The target was osmotically inducible protein OsmC.

Target sequence: MTQDTNPAPGTVSPAPQPGTQPALWVERTGGRRYVGRSARGGEVQLGGLDVEGTFTPGELLKIALAACTGFASDVTLARRLGDDYAATVHVAGVSDPEEDRYPVLTERLELDLSGLDDEARERLLTVVNRAVDASCTVGRTLKAGATVELTIASVSTTE

Starting binder sequence: GVARMLELEERGDPEAFFEAHVLAEDAADLYKKNPGDEEIKKEYLELFKILMRFYRKYKAKYGKN

Modelled complex:
Amino acid sequence: MTQDTNPAPGTVSPAPQPGTQPALWVERTGGRRYVGRSARGGEVQLGGLDVEGTFTPGELLKIALAACTGFASDVTLARRLGDDYAATVHVAGVSDPEEDRYPVLTERLELDLSGLDDEARERLLTVVNRAVDASCTVGRTLKAGATVELTIASVSTTE
Amino acid sequence: GVARMLELEERGDPEAFFEAHVLAEDAADLYKKNPGDEEIKKEYLELFKILMRFYRKYKAKYGKN
Repeated sequence: MTQDTNPAPGTVSPAPQPGTQPALWVERTGGRRYVGRSARGGEVQLGGLDVEGTFTPGELLKIALAACTGFASDVTLARRLGDDYAATVHVAGVSDPEEDRYPVLTERLELDLSGLDDEARERLLTVVNRAVDASCTVGRTLKAGATVELTIASVSTTE
Repeated sequence: GVARMLELEERGDPEAFFEAHVLAEDAADLYKKNPGDEEIKKEYLELFKILMRFYRKYKAKYGKN
């Protein structure tokens, strides 16, 4: 069996084995530090609020909601504003100090609507809201709530 | 602070509602970084209380089914 020895040209991390277990996972790299990965080679750095260059899990939840709003509205907005339209989705939410959950998440979608008259703006806002309500999987999941199941398994790292 | 949150609640418009969430979020983050500071905790709890009162008014005025 030949060993693959690469020169150390930089910070390339070993890829997981996506062909055998297509999954999403989060791997601990230190105290309150993790790397999220996908079988498609996606990567995200997670850490506490004091760790530069990372997102907390709550921040990623909010970003996922904001991105989902962008995805759900994209076709509608591009059709009416042009394929190169600009958009920013801001998102905020504060945890309930007793329940440690976000009772309210708010979003603010910023667009340049200066080229539209009032009637066109109203039509656009109606269709965009409908598209987001119907197609944002993250938003629909949060509104309905989901069951979360955790299984704890022991694995050997010496074999 | 609390004074700013009360101003936002009095405005009551959608921009004020979003700003109120950002203000409370900043306070919650500051508390998480300083869990032993009683003054920071007190402000977070008070801002959250006001924000939930604002939310109830906001939902009644702008809420959609």

Every structure described here, and every gain, loss or tie in binding, was computed rather than measured.

In the first round, the binder edit E25D decreased predicted affinity relative to the starting design, which remained the baseline. E25, on the binder's second helix, had formed a salt bridge with target K62, lain against A92 and G93, and hydrogen-bonded to the G93 backbone. Aspartate kept the salt bridge and the G93 contact but lost the rest. It has the same charge and one less methylene, so reach probably mattered here.

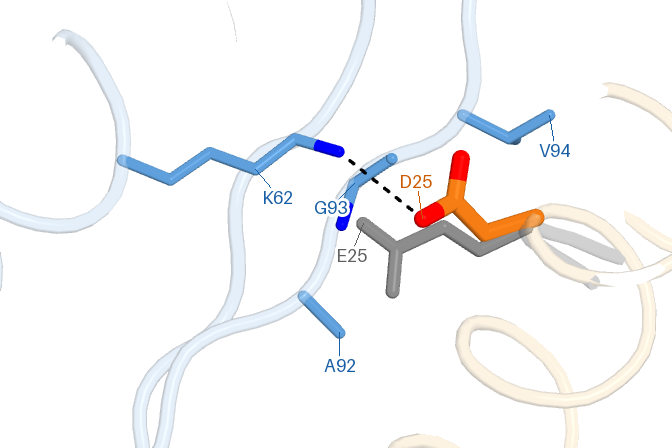
E25D near target K62, A92, G93 and V94, with the old side chain in gray, the new one in orange and target residues in blue. Dashes in these pictures mark polar contacts in a single prediction; the discussion ignores those that don't recur across predictions.

The next round assessed H21N, and the binder was predicted to outperform the baseline. Histidine, also on helix 2, had simply rested against target V104 and T106. Asparagine hydrogen-bonded to the target backbone at A92, V94 and V104 and to T106, while touching A92 and G93. A compact amide can both donate and accept hydrogen bonds, which plausibly suited this exposed backbone. H21N entered the baseline.

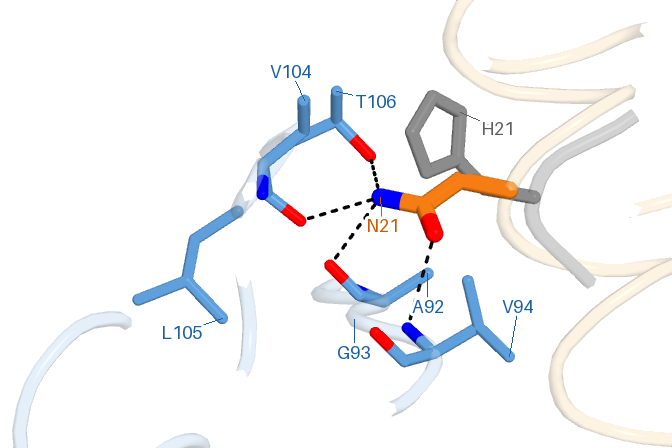
H21N among target A92, G93, V94, V104 and T106.

Against the target, F18M made for an essentially unchanged binder in the predictions, and it was not kept. The ring of F18, on helix 2, had covered target strand residues H90, V91, A92, T106, E107 and R108. Methionine gave up V91 and A92 but held the others, and binder N21 lost its backbone bonds to A92 and V94. A flexible nonpolar chain was apparently an adequate substitute for the ring.

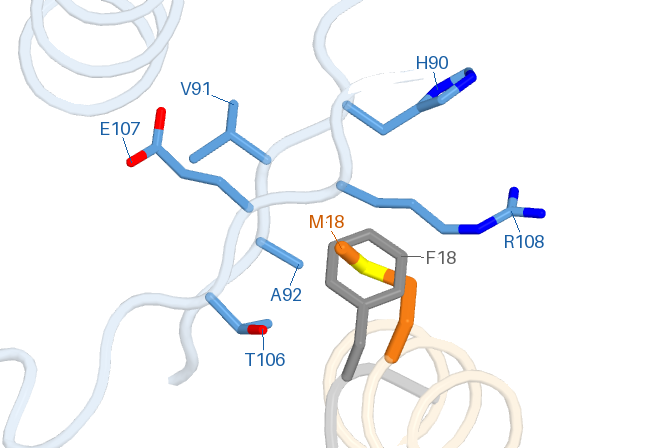
F18M beside target H90, V91, A92, T106, E107 and R108.

Taken together, E19D/E25I appeared to disfavor modelled binding, so the baseline stood. Binder E19 had only grazed target R108, and D19 found no lasting partner. Isoleucine at 25 lay against target A92, G93 and V94, but could make neither the salt bridge to K62 nor the hydrogen bond to G93. Losing those polar links was the likelier cause, although the two edits were not separated.

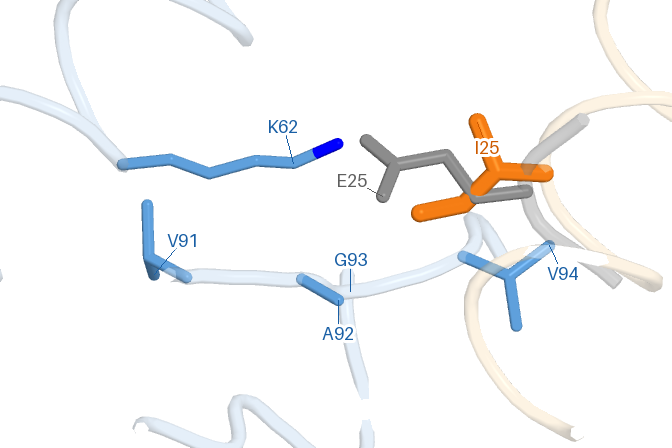
E25I near target K62, A92, G93 and V94.

Within the binder, V22A left predicted affinity about where it was and was not adopted. Valine and alanine both merely brushed target A92, so this helix 2 position seemed peripheral. Binder N21 again lost its backbone bonds to A92 and V94 at no evident cost, a reason not to lean heavily on any one modelled hydrogen bond.

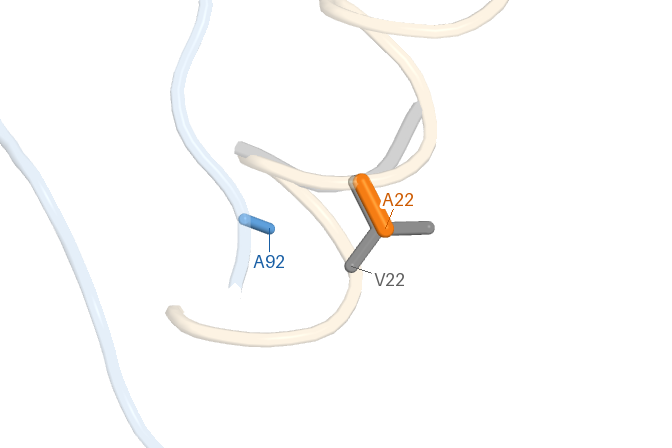
V22A next to target A92.

When V22A/L45I was assessed, the binder was predicted to underperform the baseline, and the pair was dropped. A22 made no persistent contact, while I45, on helix 3, touched target P97 just as leucine had. Elsewhere, binder F17 lost target V104, and F18 lost H90 and V91. Because V22A alone had been neutral, suspicion fell on L45I or the combination. Isoleucine branches close to the backbone and may have shifted the helix, but the contact at 45 did not itself explain the decline.

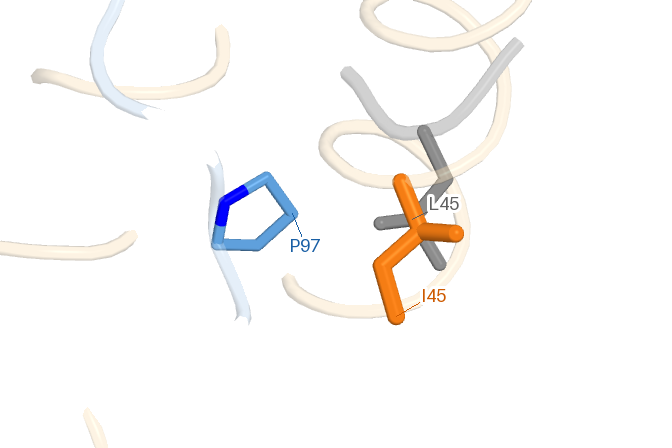
L45I next to target P97.

E25K made for a much worse predicted binder against this target and was discarded. The salt bridge to target K62 and the hydrogen bond to G93 disappeared, leaving lysine in only glancing contact with E59, K62, G93 and V94. Placing a positive charge beside K62 probably turned attraction into repulsion. With the aspartate and isoleucine variants, this suggested that position 25 needed both the charge and the length of glutamate.

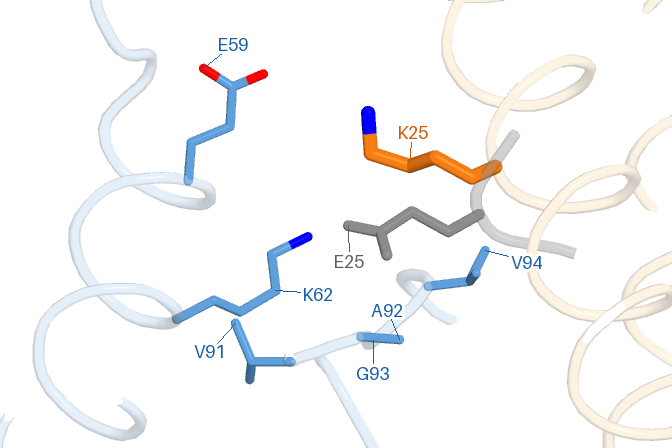
E25K near target E59, K62, G93 and V94.

Taken on its own, Y44F appeared neutral for computed binding, and the baseline kept its tyrosine. This helix 3 residue had hydrogen-bonded to target S95, including its backbone, while touching V94 and P97. Phenylalanine lacks the hydroxyl and lost those bonds, but preserved both nonpolar contacts. The ring therefore seemed to do most of the work, perhaps because an exposed hydroxyl can pair about as well with water.

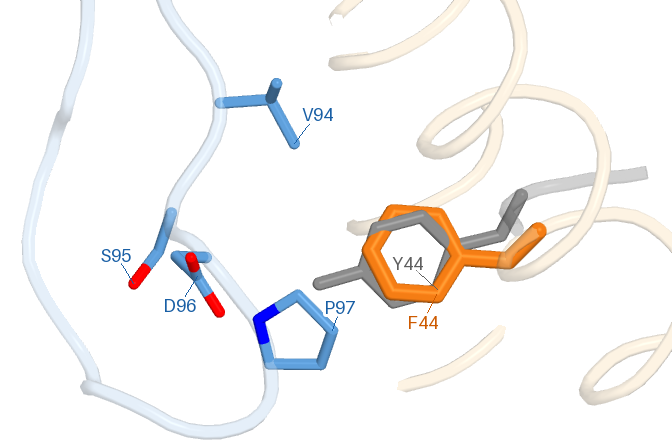
Y44F beside target V94, S95 and P97.

The binder edits D29N/K33L increased predicted affinity and were both carried forward. On helix 2, N29 stayed against target L49 as aspartate had, while L33 settled onto L49 and D50, where lysine had hardly reached L49. Replacing two charged side chains with an amide and a hydrocarbon plausibly gave the target's loop leucine a more agreeable neighborhood. Neither edit was tested alone, so the credit belonged to the pair.

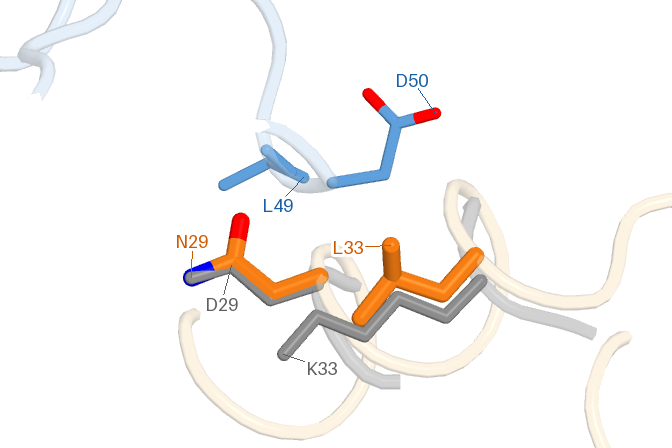
D29N/K33L beside target L49 and D50.

On assessment, N21Q/A24I was predicted to fall short of the new baseline and was set aside. In that baseline's model, N21 had only rested on target T106. Glutamine added contact with A92 and hydrogen bonds to T106 and the V104 backbone, and I24 touched V94 as alanine had. However, binder E25 lost its close fit against G93, and Y44 lost a hydrogen bond to S95. The two larger side chains may have crowded the target loop, though neither could be blamed individually.

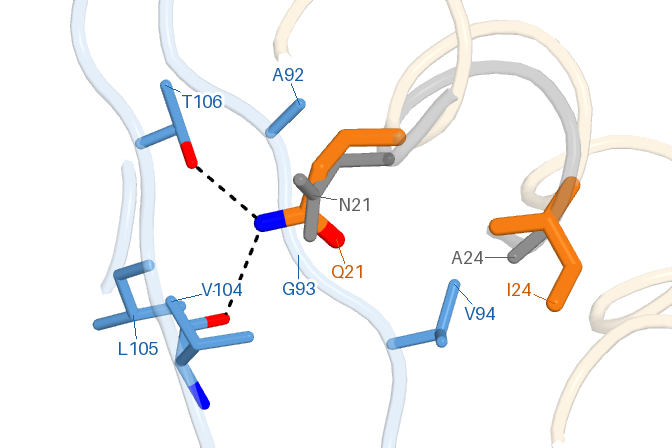
N21Q/A24I among target A92, G93, V94, V104 and T106.

Against the target, A24H made for a far worse binder in the predictions, so alanine stayed. Histidine kept the contact with target V94 and even added a hydrogen bond to the S95 backbone. Yet binder E25 again slipped from G93, Y44 again lost a bond to S95, and F48 lost P103. Similar disturbances had now accompanied two bulky replacements at 24, suggesting that a small residue let helix 2 sit close to the loop.

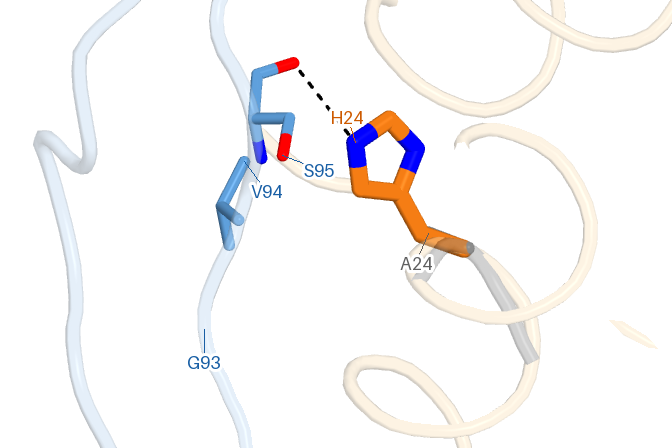
A24H beside target G93, V94 and S95.

As a single edit, F18R appeared to disfavor modelled binding strongly and was rejected. Arginine lost all of phenylalanine's contacts across the target strands and brought its positive charge close to target R108. The salt bridge between binder E15 and R108 vanished too. Charge repulsion and lost nonpolar coverage probably acted together, which would explain why uncharged methionine had been tolerated.

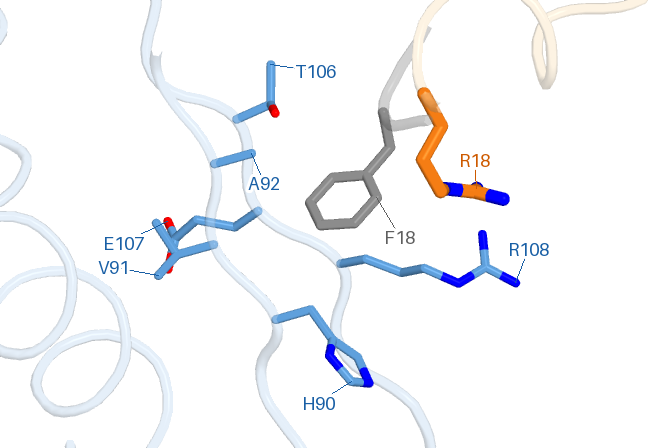
F18R near target H90, A92, T106 and R108.

Within the binder, L51F raised predicted affinity and joined the baseline. Leucine, on helix 3, had scarcely reached target V94, whereas phenylalanine lay against both V94 and V104. Binder N21 also recovered its backbone bonds to A92 and V94. The larger ring probably filled unused space by the two valines. Added bulk thus seemed useful where the old side chain had fallen short, unlike at position 24, where alanine already met the target.

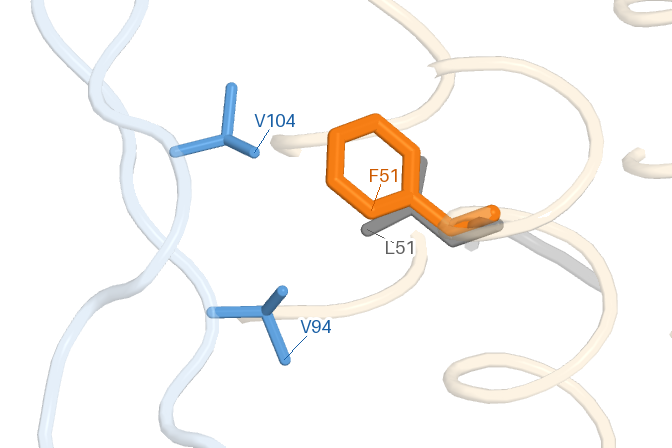
L51F beside target V94 and V104.

With F48E/M52K, the binder was predicted to underperform the baseline by a wide margin, and neither edit was retained. On helix 3, F48 had spanned target V94, S95, D96, P97 and P103, and M52 had covered P103 and V104. Glutamate held only P97, while lysine traded methionine's contacts for a salt bridge to target D96. That ion pair apparently could not repay the loss of so much nonpolar contact, though each edit's share remained unknown.

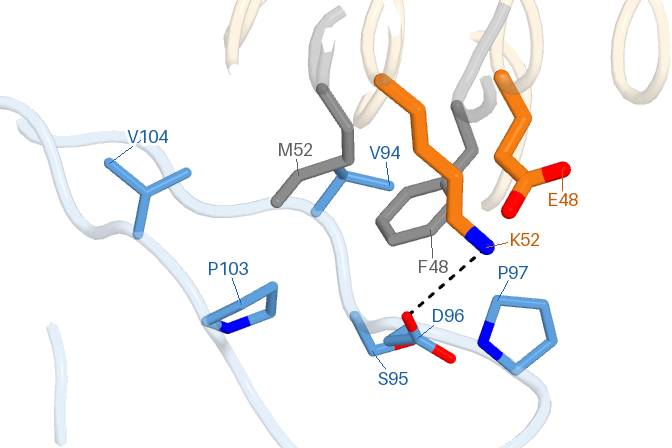
F48E/M52K near target V94, D96, P97, P103 and V104.

E15L made for a far weaker predicted binder against the target, and glutamate stayed. Leucine still lay alongside target R108 but could not form the salt bridge that E15, on helix 2, had made. A separate salt bridge, from binder K64 to target D133, was also lost. Touching the arginine was evidently not enough, and the opposite charge seemed to be what this position supplied.

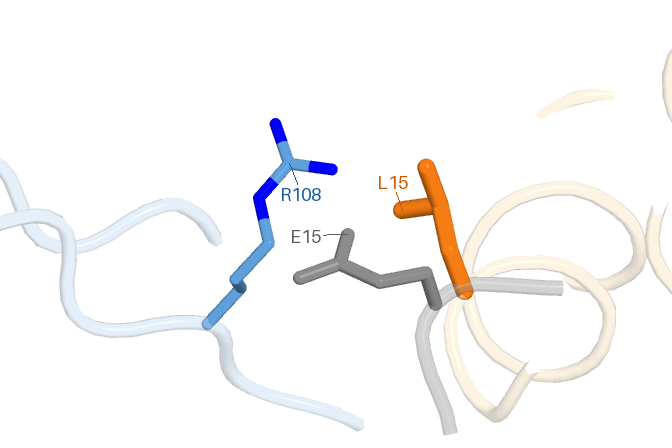
E15L next to target R108.

As a pair, Y44W/Y55L appeared to disfavor computed binding and was not carried forward. Tryptophan kept the P97 contact and the hydrogen bond to the target's S95 backbone, but lost tyrosine's other bond to S95. Leucine at 55, further along helix 3, still touched target V104, although binder M52 no longer did. Since Y44F had shed the S95 bonds harmlessly, tryptophan's bulk or thinner coverage of V104 seemed a likelier cause, and the round could not distinguish them.

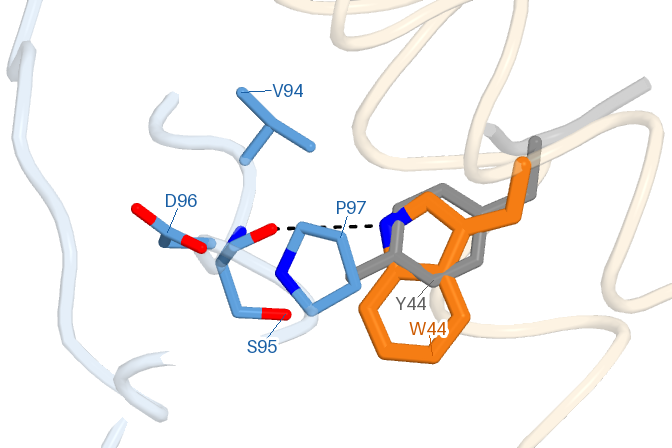
Y44W beside target V94, S95 and P97.

The binder edit F18W sharply decreased predicted affinity, leaving the baseline in place. Tryptophan touched the same target residues as phenylalanine, from H90 to A92 and from T106 to R108, so its own contacts did not explain the drop. Nearby, binder E15 lay less closely against R108, and N21 lost its backbone bonds to A92 and V104. The larger ring may have displaced its neighbors, a reading consistent with the tolerance for slimmer methionine.

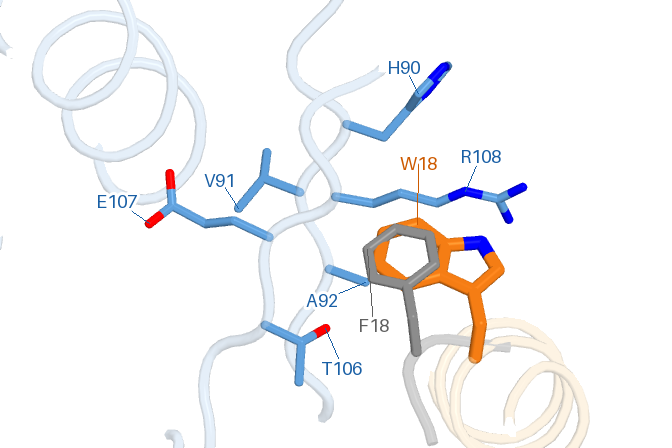
F18W beside target H90, V91, A92, T106, E107 and R108.

The best design overall carried H21N/D29N/K33L/L51F and was predicted to bind far better than the starting design, with a confidently modelled interface.

Final binder sequence: GVARMLELEERGDPEAFFEANVLAEDAANLYKLNPGDEEIKKEYLELFKIFMRFYRKYKAKYGKN

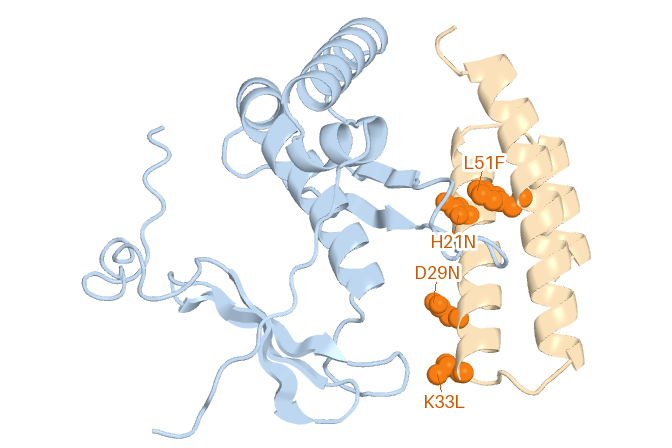
The whole final complex, with the target in pale blue, the binder in pale orange and the side chains that differ from the start as orange spheres.

The predictions favored a binder that met the target's strands and loops with well-fitted nonpolar side chains, flanked by complementary charges. On helix 2, that meant glutamate at 15 for target R108 and glutamate at 25 for K62 and the G93 backbone. Position 18 suited phenylalanine or methionine over the strands, 21 suited asparagine near the exposed backbone, and 24 did best as a small alanine against V94. Uncharged residues at 29 and 33 were favored as a pair beside target L49.

On helix 3, the predictions favored phenylalanine at 51 against target V94 and V104, and retention of the nonpolar surface of L45, F48, M52 and Y55 along the target's loops. Tyrosine or phenylalanine served at 44. They disfavored positive charges facing target K62 or R108, loss of the acid at 15, a shorter acid at 25, extra bulk at 18 or 24, and charged replacement of the 48 and 52 pair, even when such edits brought a new hydrogen bond or salt bridge.